Mutations in a minibinder against an ArsR family protein

The target was a bacterial regulatory protein of the ArsR family from Thiotrichales, possibly a single domain of it. Its site was largely helical, mixing small and hydrophobic side chains with polar and basic ones.

Target sequence: MSSITNFLKVISDKNRLIILYVLNKNTLCVCDIQKLISLTQGALSIQLKNLVTTGLLESFKQGKWVFYKLDKNIPKYQLNILNELFKQVDKDEEVQQIISRLEISEICKI

Starting binder, 92 residues: KSLKKKIKKVFKLLLKKLRKIVKKTGDKKITELYRFLVENEDFFFDFATNENYSDDELLEFFEEIIDSFMEDFKDNPEVVKIFKRAMKLLKS

Computed backbone of the complex, before any changes:
Amino acid sequence: MSSITNFLKVISDKNRLIILYVLNKNTLCVCDIQKLISLTQGALSIQLKNLVTTGLLESFKQGKWVFYKLDKNIPKYQLNILNELFKQVDKDEEVQQIISRLEISEICKI
Amino acid sequence: KSLKKKIKKVFKLLLKKLRKIVKKTGDKKITELYRFLVENEDFFFDFATNENYSDDELLEFFEEIIDSFMEDFKDNPEVVKIFKRAMKLLKS
Repeated sequence: MSSITNFLKVISDKNRLIILYVLNKNTLCVCDIQKLISLTQGALSIQLKNLVTTGLLESFKQGKWVFYKLDKNIPKYQLNILNELFKQVDKDEEVQQIISRLEISEICKI
Repeated sequence: KSLKKKIKKVFKLLLKKLRKIVKKTGDKKITELYRFLVENEDFFFDFATNENYSDDELLEFFEEIIDSFMEDFKDNPEVVKIFKRAMKLLKS
């Protein structure tokens, strides 16, 4: 039960859910993620660490930049829940406006 | 443990000092920082007690976070001073 309730607590945050949604289709560095989310660098670092320690994101270095993507080992039931939530996010006009502002940096391109 | 106790002291210092600035100025960015720290208090304490991380790893993470917030608010000397004090307490 503790892993289930912790998962639900983690995904209930708007910023964390948007981060997961975008990273479902992209591998992004912190600077591109920050363009989507109105958080300071410190606040974003905390959210990303939370998602990594929960097992929802993994990170890797390429050059001097840290990149993030969905963790390959997300339990199947959690991934199924996320995919259903992502179908609802597809319909959310506020989130789609936020995402429409995304311009991937040349520096952060893999 | 001693590091966990320091982290709790650091967090309480930050909240107390930032709340005073929010009440005094109503600054939007500082209000958002204060609210964010309050909303993520459980994560900070859960992370500090995570047995998969050494004391050195925990210290490094919290130092990085304090440094990041000091850079985020570098044009606000009152906020920078608070985070510098938090860093000293963390390393004491």

All structures and outcomes described here were predicted by computation, and none was measured. Every mutation was in the binder, which faced the site with helices 2 and 3. Each mutant was compared with the parent sequence, the best design up to that point.

1. Asp42 to Arg, Phe43 to Lys, Tyr53 to His and Phe61 to Leu were combined. Asp42 had formed a salt bridge with target Lys9, and the three rings had together covered target Ile46, Lys49, Asn50 and Thr53. Predicted binding was greatly reduced, with no reliable pose. Added positive charge may have been repelled by the target's lysines.

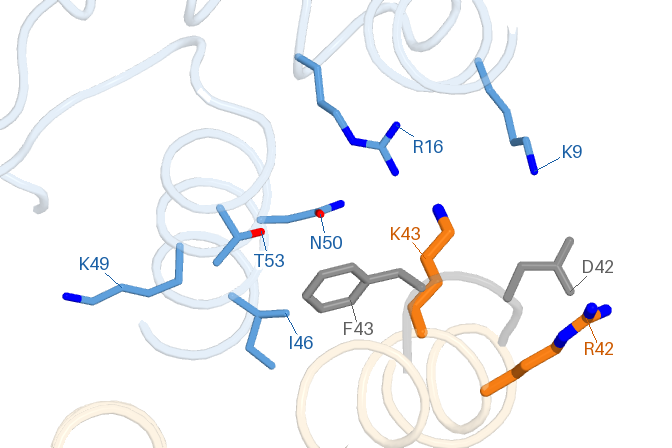
Phe43 to Lys and Asp42 to Arg near target Lys9, Ile46, Lys49 and Asn50, with old side chains gray, new ones orange and target residues blue. Throughout, dashed lines are the polar contacts of just the one model drawn; the text follows the consensus of the predictions, so the two can differ.

2. This mutant carried Phe43 to Tyr, Phe47 to Leu, Phe69 to Leu and Asp72 to Leu. The first two positions had flanked target Lys49, Phe69 had covered target Gly42, Ala43 and Ile46, and Asp72 had hydrogen-bonded to target Thr40 and the backbone of Gln41 and Gly42. The modelled interaction became much weaker and its geometry uncertain. Leucine could not have supplied Asp72's hydrogen bonds, one possible cause.

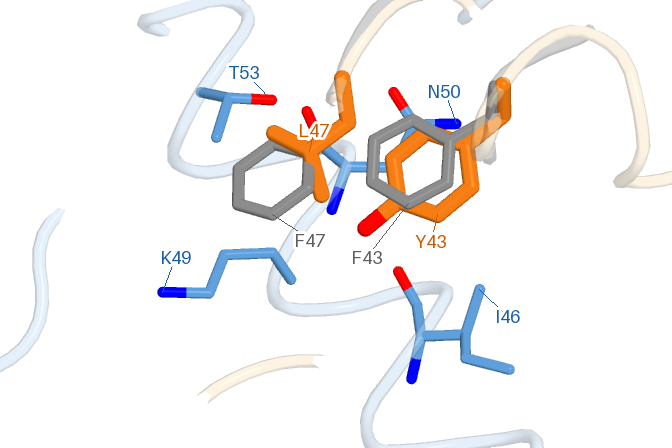
Phe43 to Tyr and Phe47 to Leu, laid onto the parent's pose, beside target Ile46, Lys49, Asn50 and Thr53.

3. Phe43 to Leu, Phe69 to Met, Asp72 to Asn and Phe73 to Leu altered three interface residues and one, Phe73, without lasting target contact. The mutant was predicted to bind far more weakly and could not be placed with confidence. Lost aromatic surface or lost charge could have been responsible.

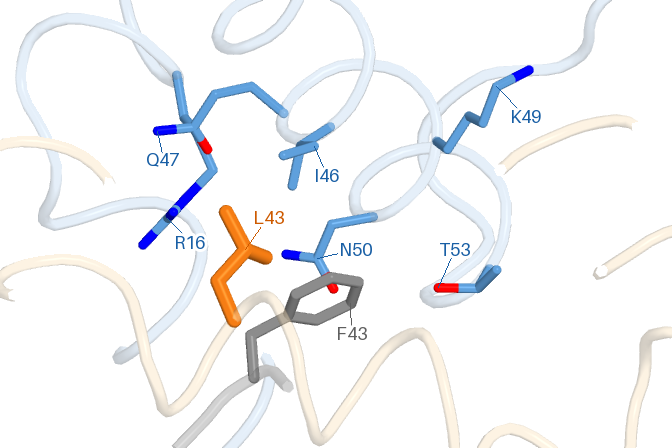
Phe43 to Leu near target Ile46, Lys49 and Asn50.

4. Phe43 to Leu was tested alone, removing the helix 2 ring that lay against target Ile46, Lys49 and Asn50. Predicted binding fell sharply, and no dependable pose emerged. This particular parent apparently relied on the ring's packing.

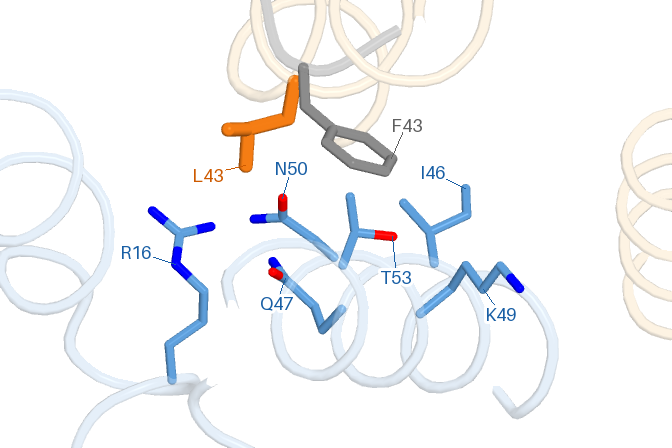
The single mutation Phe43 to Leu with target Ile46, Lys49 and Asn50.

5. Asn40 to Pro and Phe44 to Leu both lay in helix 2. Asn40 had grazed target Arg16 and Gln47, while Phe44 had rested on target Ile46. The modelled interaction was far weaker, leaving the binder's position unresolved. Proline lacks a backbone amide hydrogen and may have distorted the helix.

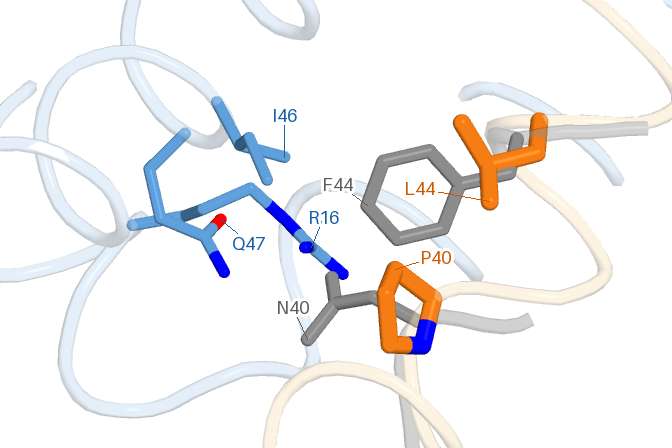
Asn40 to Pro and Phe44 to Leu near target Arg16, Ile46 and Gln47.

6. Phe61 to Trp and Ser68 to Asn lay in helix 3, where Phe61 had contacted target Lys49 and Ser68 had only brushed target Gly42. Predicted binding was improved, and the mutant became the parent sequence. Trp61 reached target Lys49 and Thr53, Asn68 met target Gln41 and hydrogen-bonded to Ser45, and binder Glu64 gained a salt bridge to target Lys49. These gains presumably outweighed two packing contacts lost by helix 2.

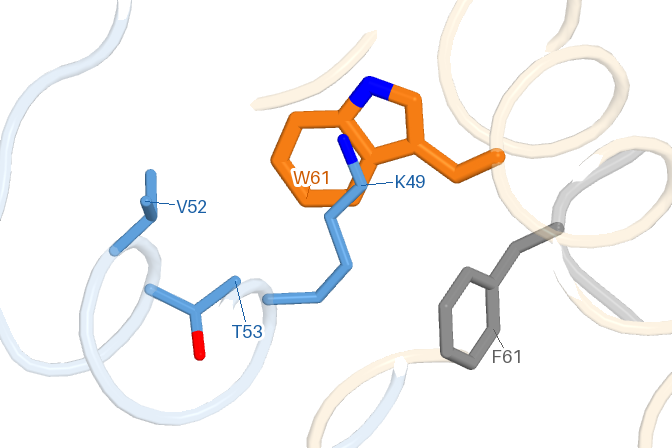
Phe61 to Trp beside target Lys49, Val52 and Thr53.

7. Phe36 to Trp and Phe69 to Lys replaced two rings that shared target Ala43 and Ile46. The mutant was predicted to bind much more weakly, without a trustworthy pose. A charge on this nonpolar patch, or crowding by tryptophan, could explain the result.

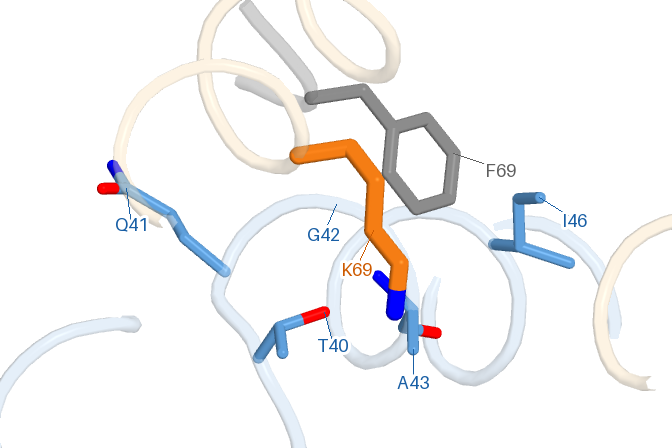
Phe69 to Lys, laid onto the parent's pose, near target Gly42, Ala43 and Ile46.

8. Ile65 to Leu and Phe69 to Ser changed successive turns of helix 3, both touching target Ile46. A large reduction in predicted binding followed, and the pose was uncertain. Serine was probably too small to cover target Gly42 and Ala43.

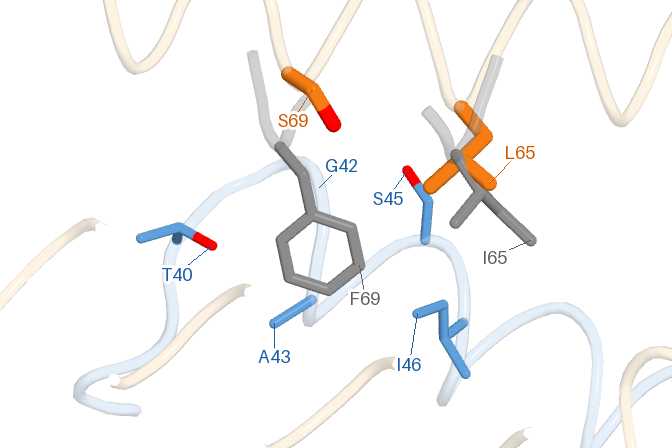
Ile65 to Leu and Phe69 to Ser near target Gly42, Ala43, Ser45 and Ile46.

9. Phe43 to Leu was paired with Tyr53 to Leu, a loop position that had touched target Thr53. Predicted binding was essentially unchanged, and the parent was kept. Leu43 retained only target Asn50, Leu53 made no lasting contact, and the salt bridge to target Lys9 disappeared, but binder Phe47 gained target Lys49 and Asn50. The contrast with mutant 4 suggested that the need for Phe43 depended on the surrounding sequence.

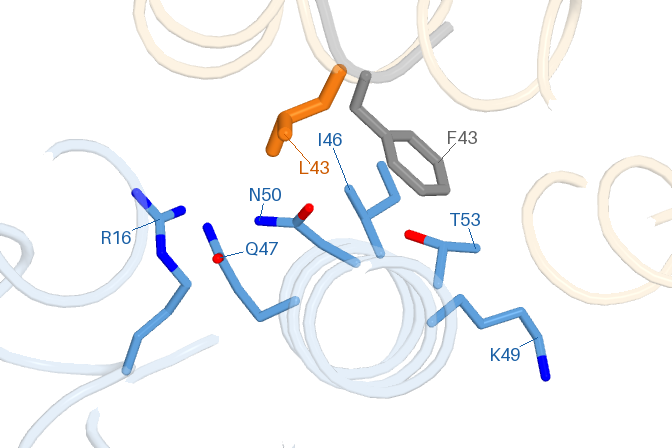
Phe43 to Leu with target Ile46, Lys49, Asn50 and Thr53.

10. Tyr53 to Trp and Glu64 to Pro replaced residues that had contacted target Thr53 and Lys49, respectively. The modelled interaction weakened greatly, and no credible placement was found. Proline removed the salt-bridging carboxylate and may also have kinked helix 3.

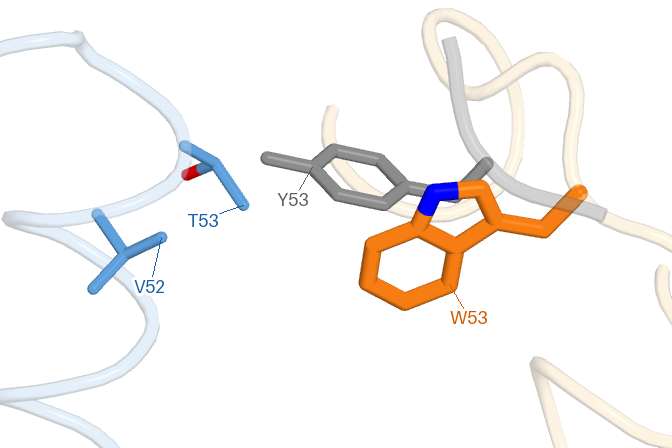
Tyr53 to Trp near target Val52 and Thr53.

11. Phe47 to Ile exchanged a helix 2 ring resting on target Thr53 for a smaller, branched side chain. The mutant was predicted to bind more tightly and became the parent sequence. Ile47 scarcely reached target Thr53, while binder Phe36 regained target Gln47. Reduced bulk may have let the helix settle better, although the contacts explained little.

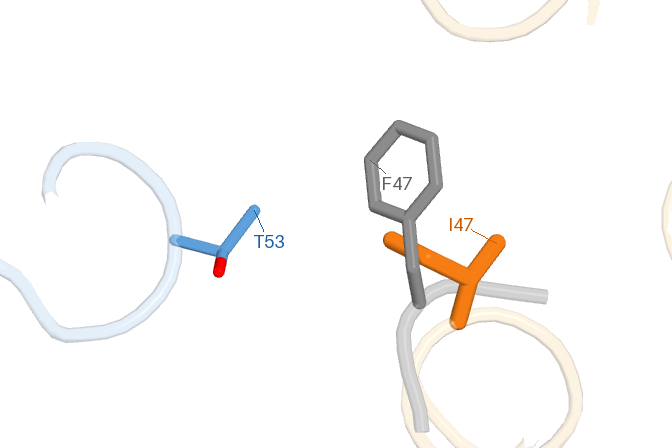
Phe47 to Ile beside target Thr53.

12. Phe43 to Asp, Phe44 to Val, Ile65 to Val and Ala86 to Gly were combined. The first three had all touched target Ile46, with Phe43 also on Lys49 and Asn50 and Ile65 on Ser45; Ala86 lay off the interface in helix 4. The modelled interaction became stronger, and all four were carried forward. Asp43 took over the salt bridge to target Lys9 from Asp42 and hydrogen-bonded to target Asn50, while both valines kept target Ile46. Binder Asn40 gained a hydrogen bond to target Gln47 and Ile47 packed on target Lys49 and Asn50, although Glu64 lost its salt bridge and Trp61 left target Thr53. Better polar pairing and a closer fit were plausible causes, but no mutation was isolated.

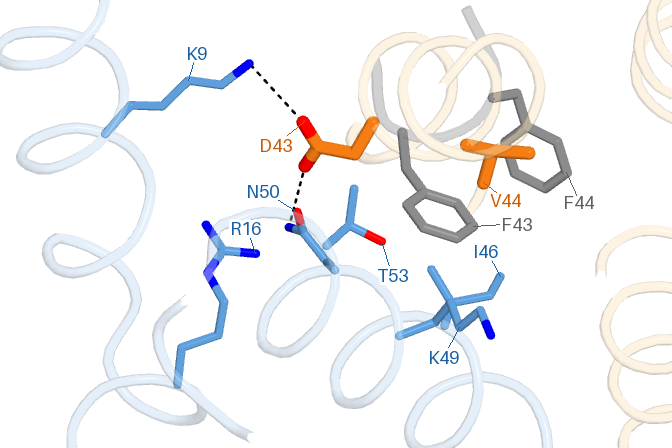
Phe43 to Asp and Phe44 to Val near target Lys9, Ile46, Lys49 and Asn50.

13. This mutant carried Phe36 to Tyr and Trp61 to Gln. Phe36 had covered target Ala43, Ile46 and Gln47, while Trp61 had packed on target Ile46 and Lys49 and hydrogen-bonded to the Ser45 backbone. Predicted binding was reduced. Tyr36 hydrogen-bonded to target Ala43 and Gln47, and Gln61 to target Lys49, but neither packed on target Ile46. The new polar contacts apparently did not repay the lost hydrophobic cover.

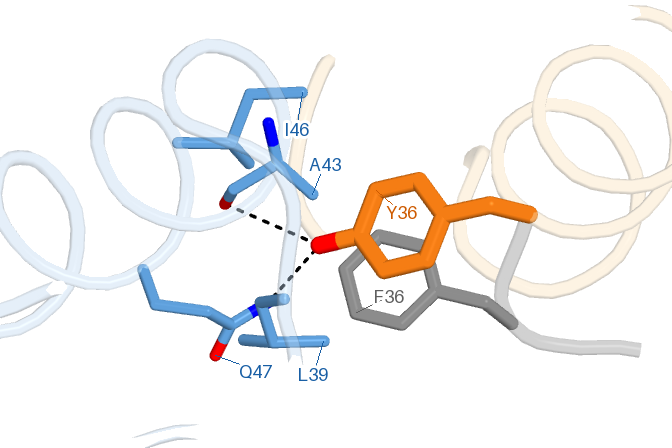
Phe36 to Tyr near target Leu39, Ala43, Ile46 and Gln47.

14. Thr49 to Ile, Asp67 to Glu, Arg85 to Gln and Ser92 to Asn involved no residue in steady contact with the target. Predicted binding stayed about the same, and the parent was retained. The replacements also made no lasting contacts, which probably explained their neutrality.

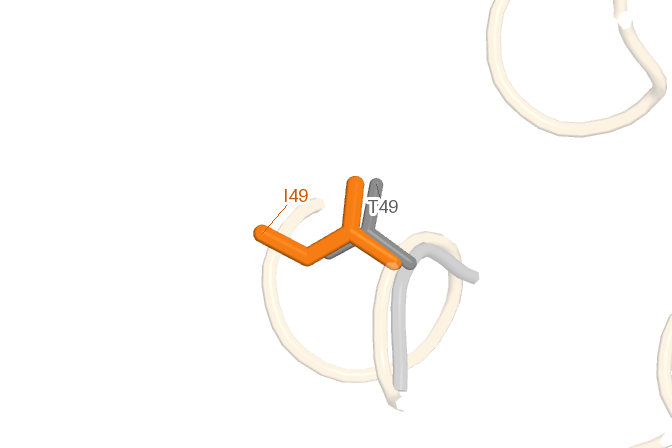
Thr49 to Ile, with no target residue close enough to be drawn.

15. Asn68 to Ile and Phe69 to Leu altered neighbours that had packed on target Gln41 and on target Gly42, Ala43 and Ile46, respectively. The mutant was predicted to bind far more weakly. Ile68 touched target Gln41 and Gly42, but Leu69 kept only Gly42, and binder Trp61 and Asp72 each lost a hydrogen bond. Helix 3 seemed less well seated, despite a new salt bridge from Asp43 to target Arg16.

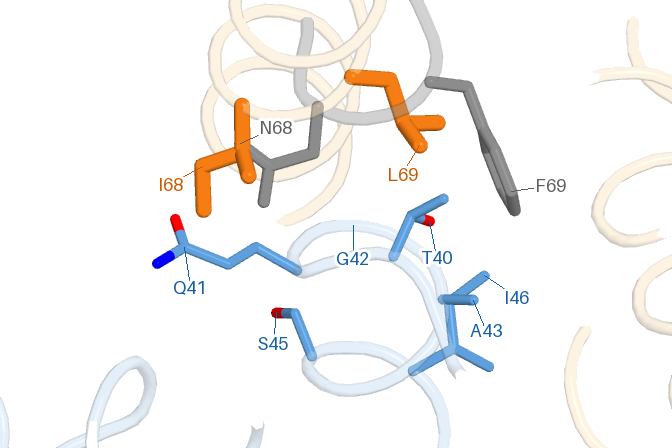
Phe69 to Leu and Asn68 to Ile near target Gln41, Gly42, Ala43 and Ile46.

16. Val44 to Tyr, Ile47 to Leu, Val65 to Tyr and Phe69 to His changed three residues around target Ile46 and one, Ile47, against target Lys49, Asn50 and Thr53. Predicted binding dropped steeply, with no well-defined pose. Two tyrosines may have overfilled the space the valines had occupied.

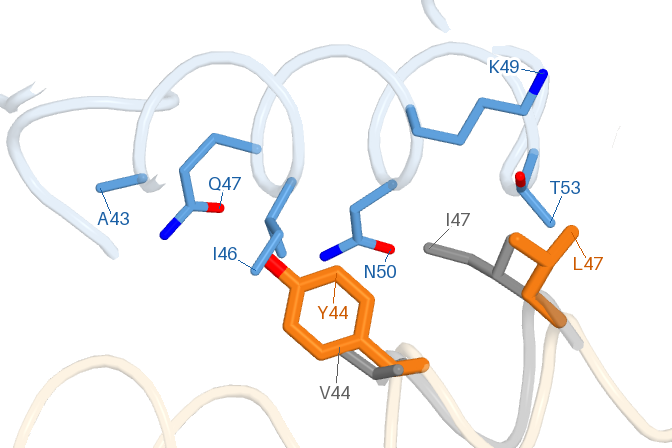
Ile47 to Leu and Val44 to Tyr, laid onto the parent's pose, near target Ile46, Lys49, Asn50 and Thr53.

17. Ile47 to Asp, Tyr53 to Met, Asn68 to Thr and Phe69 to His spanned the interface. The first two had packed on target Lys49 and Thr53, with Tyr53 also hydrogen-bonding to the threonine; the others had covered target Gln41 to Ala43 and Ile46. The modelled interaction was much weaker and the pose doubtful. Polar side chains at binder positions 47 and 69 may have been costly to bury.

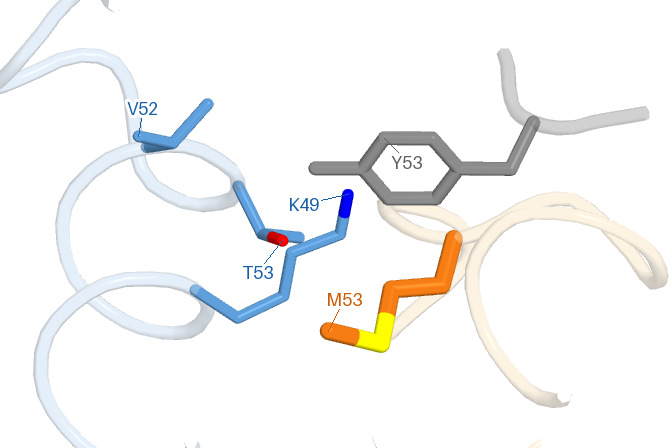
Tyr53 to Met, laid onto the parent's pose, near target Lys49, Val52 and Thr53.

18. Ile47 to Leu, Tyr53 to Phe, Glu60 to Arg and Asp72 to Thr were combined. The first two had shared target Lys49 and Thr53, Glu60 had grazed target Lys61, and Asp72 had bonded to target Thr40 through Gly42. Predicted binding was greatly reduced. Leu47 lost target Asn50, Arg60 made no steady contact, and Phe53 and Thr72 kept some packing but no hydrogen bonds. Losing those bonds probably contributed.

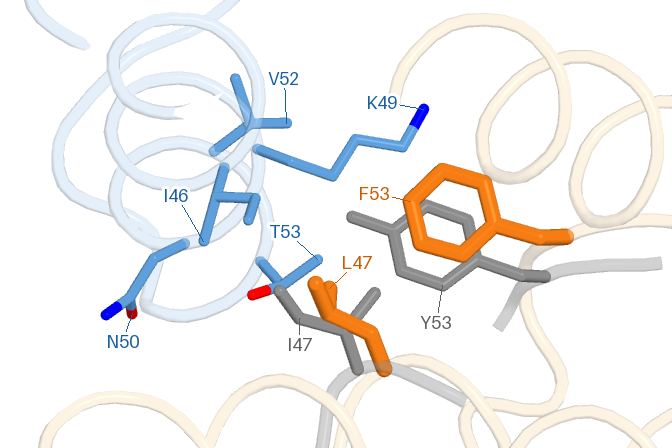
Ile47 to Leu and Tyr53 to Phe near target Lys49, Asn50 and Thr53.

19. Phe69 to Leu and Asp72 to Asn replaced the pair that had engaged target Thr40 through Ala43 and Ile46. The mutant was predicted to bind much more weakly. Leu69 touched only target Gly42, and Asn72 rested on target Thr40 without hydrogen bonds. A carboxylate suits the exposed backbone amides at the start of a helix, so the neutral amide was probably a poor substitute, although the smaller leucine could equally have mattered.

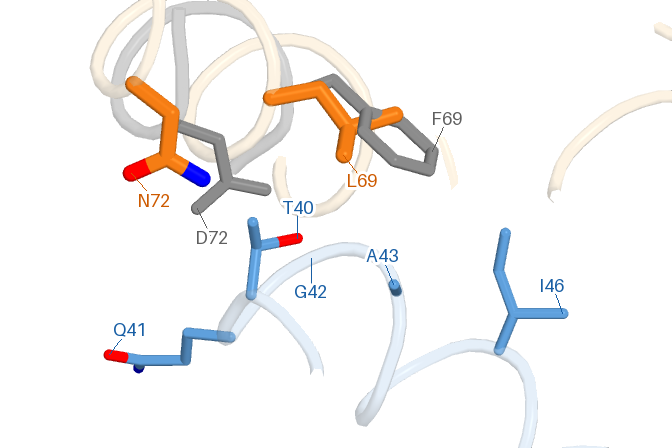
Asp72 to Asn and Phe69 to Leu near target Thr40, Gln41, Gly42, Ala43 and Ile46.

The best design was mutant 12, which also carried the mutations of mutants 6 and 11. It was predicted to bind far more tightly than the starting binder, with a confidently modelled interface.

Final sequence: KSLKKKIKKVFKLLLKKLRKIVKKTGDKKITELYRFLVENEDDVFDIATNENYSDDELLEWFEEVIDNFMEDFKDNPEVVKIFKRGMKLLKS

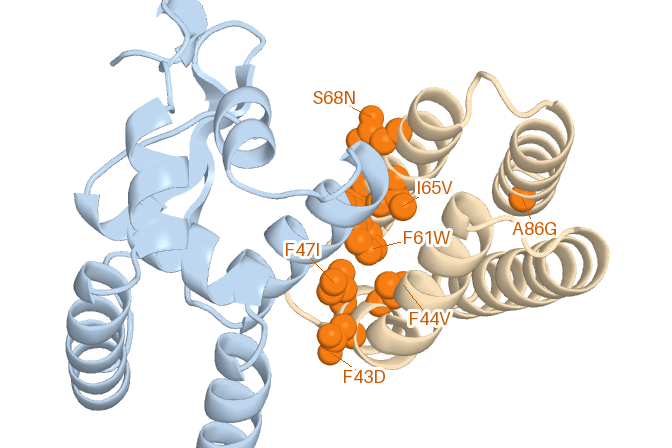
The final complex, with the target pale blue, the binder pale orange and side chains that differ from the start shown as orange spheres.

The predictions favored a hydrophobic ring around target Ile46, built from binder Phe36, Trp61 and Phe69 and the compact Val44 and Val65. At one end, they favored a carboxylate at binder position 72 for target Thr40 and the adjoining backbone, with Asn68 against target Gln41. At the other, binder Ile47 and Tyr53 covered target Lys49 and Thr53, while Asp43 paired with target Lys9 and Asn50, and Asn40 with target Gln47.

Every mutant that replaced binder Phe69 or Asp72 had greatly reduced predicted binding, although neither was changed alone. The predictions also disfavored combinations that put proline in the interface helices, added positive charge facing the target, or traded packing on target Ile46 for polar contacts.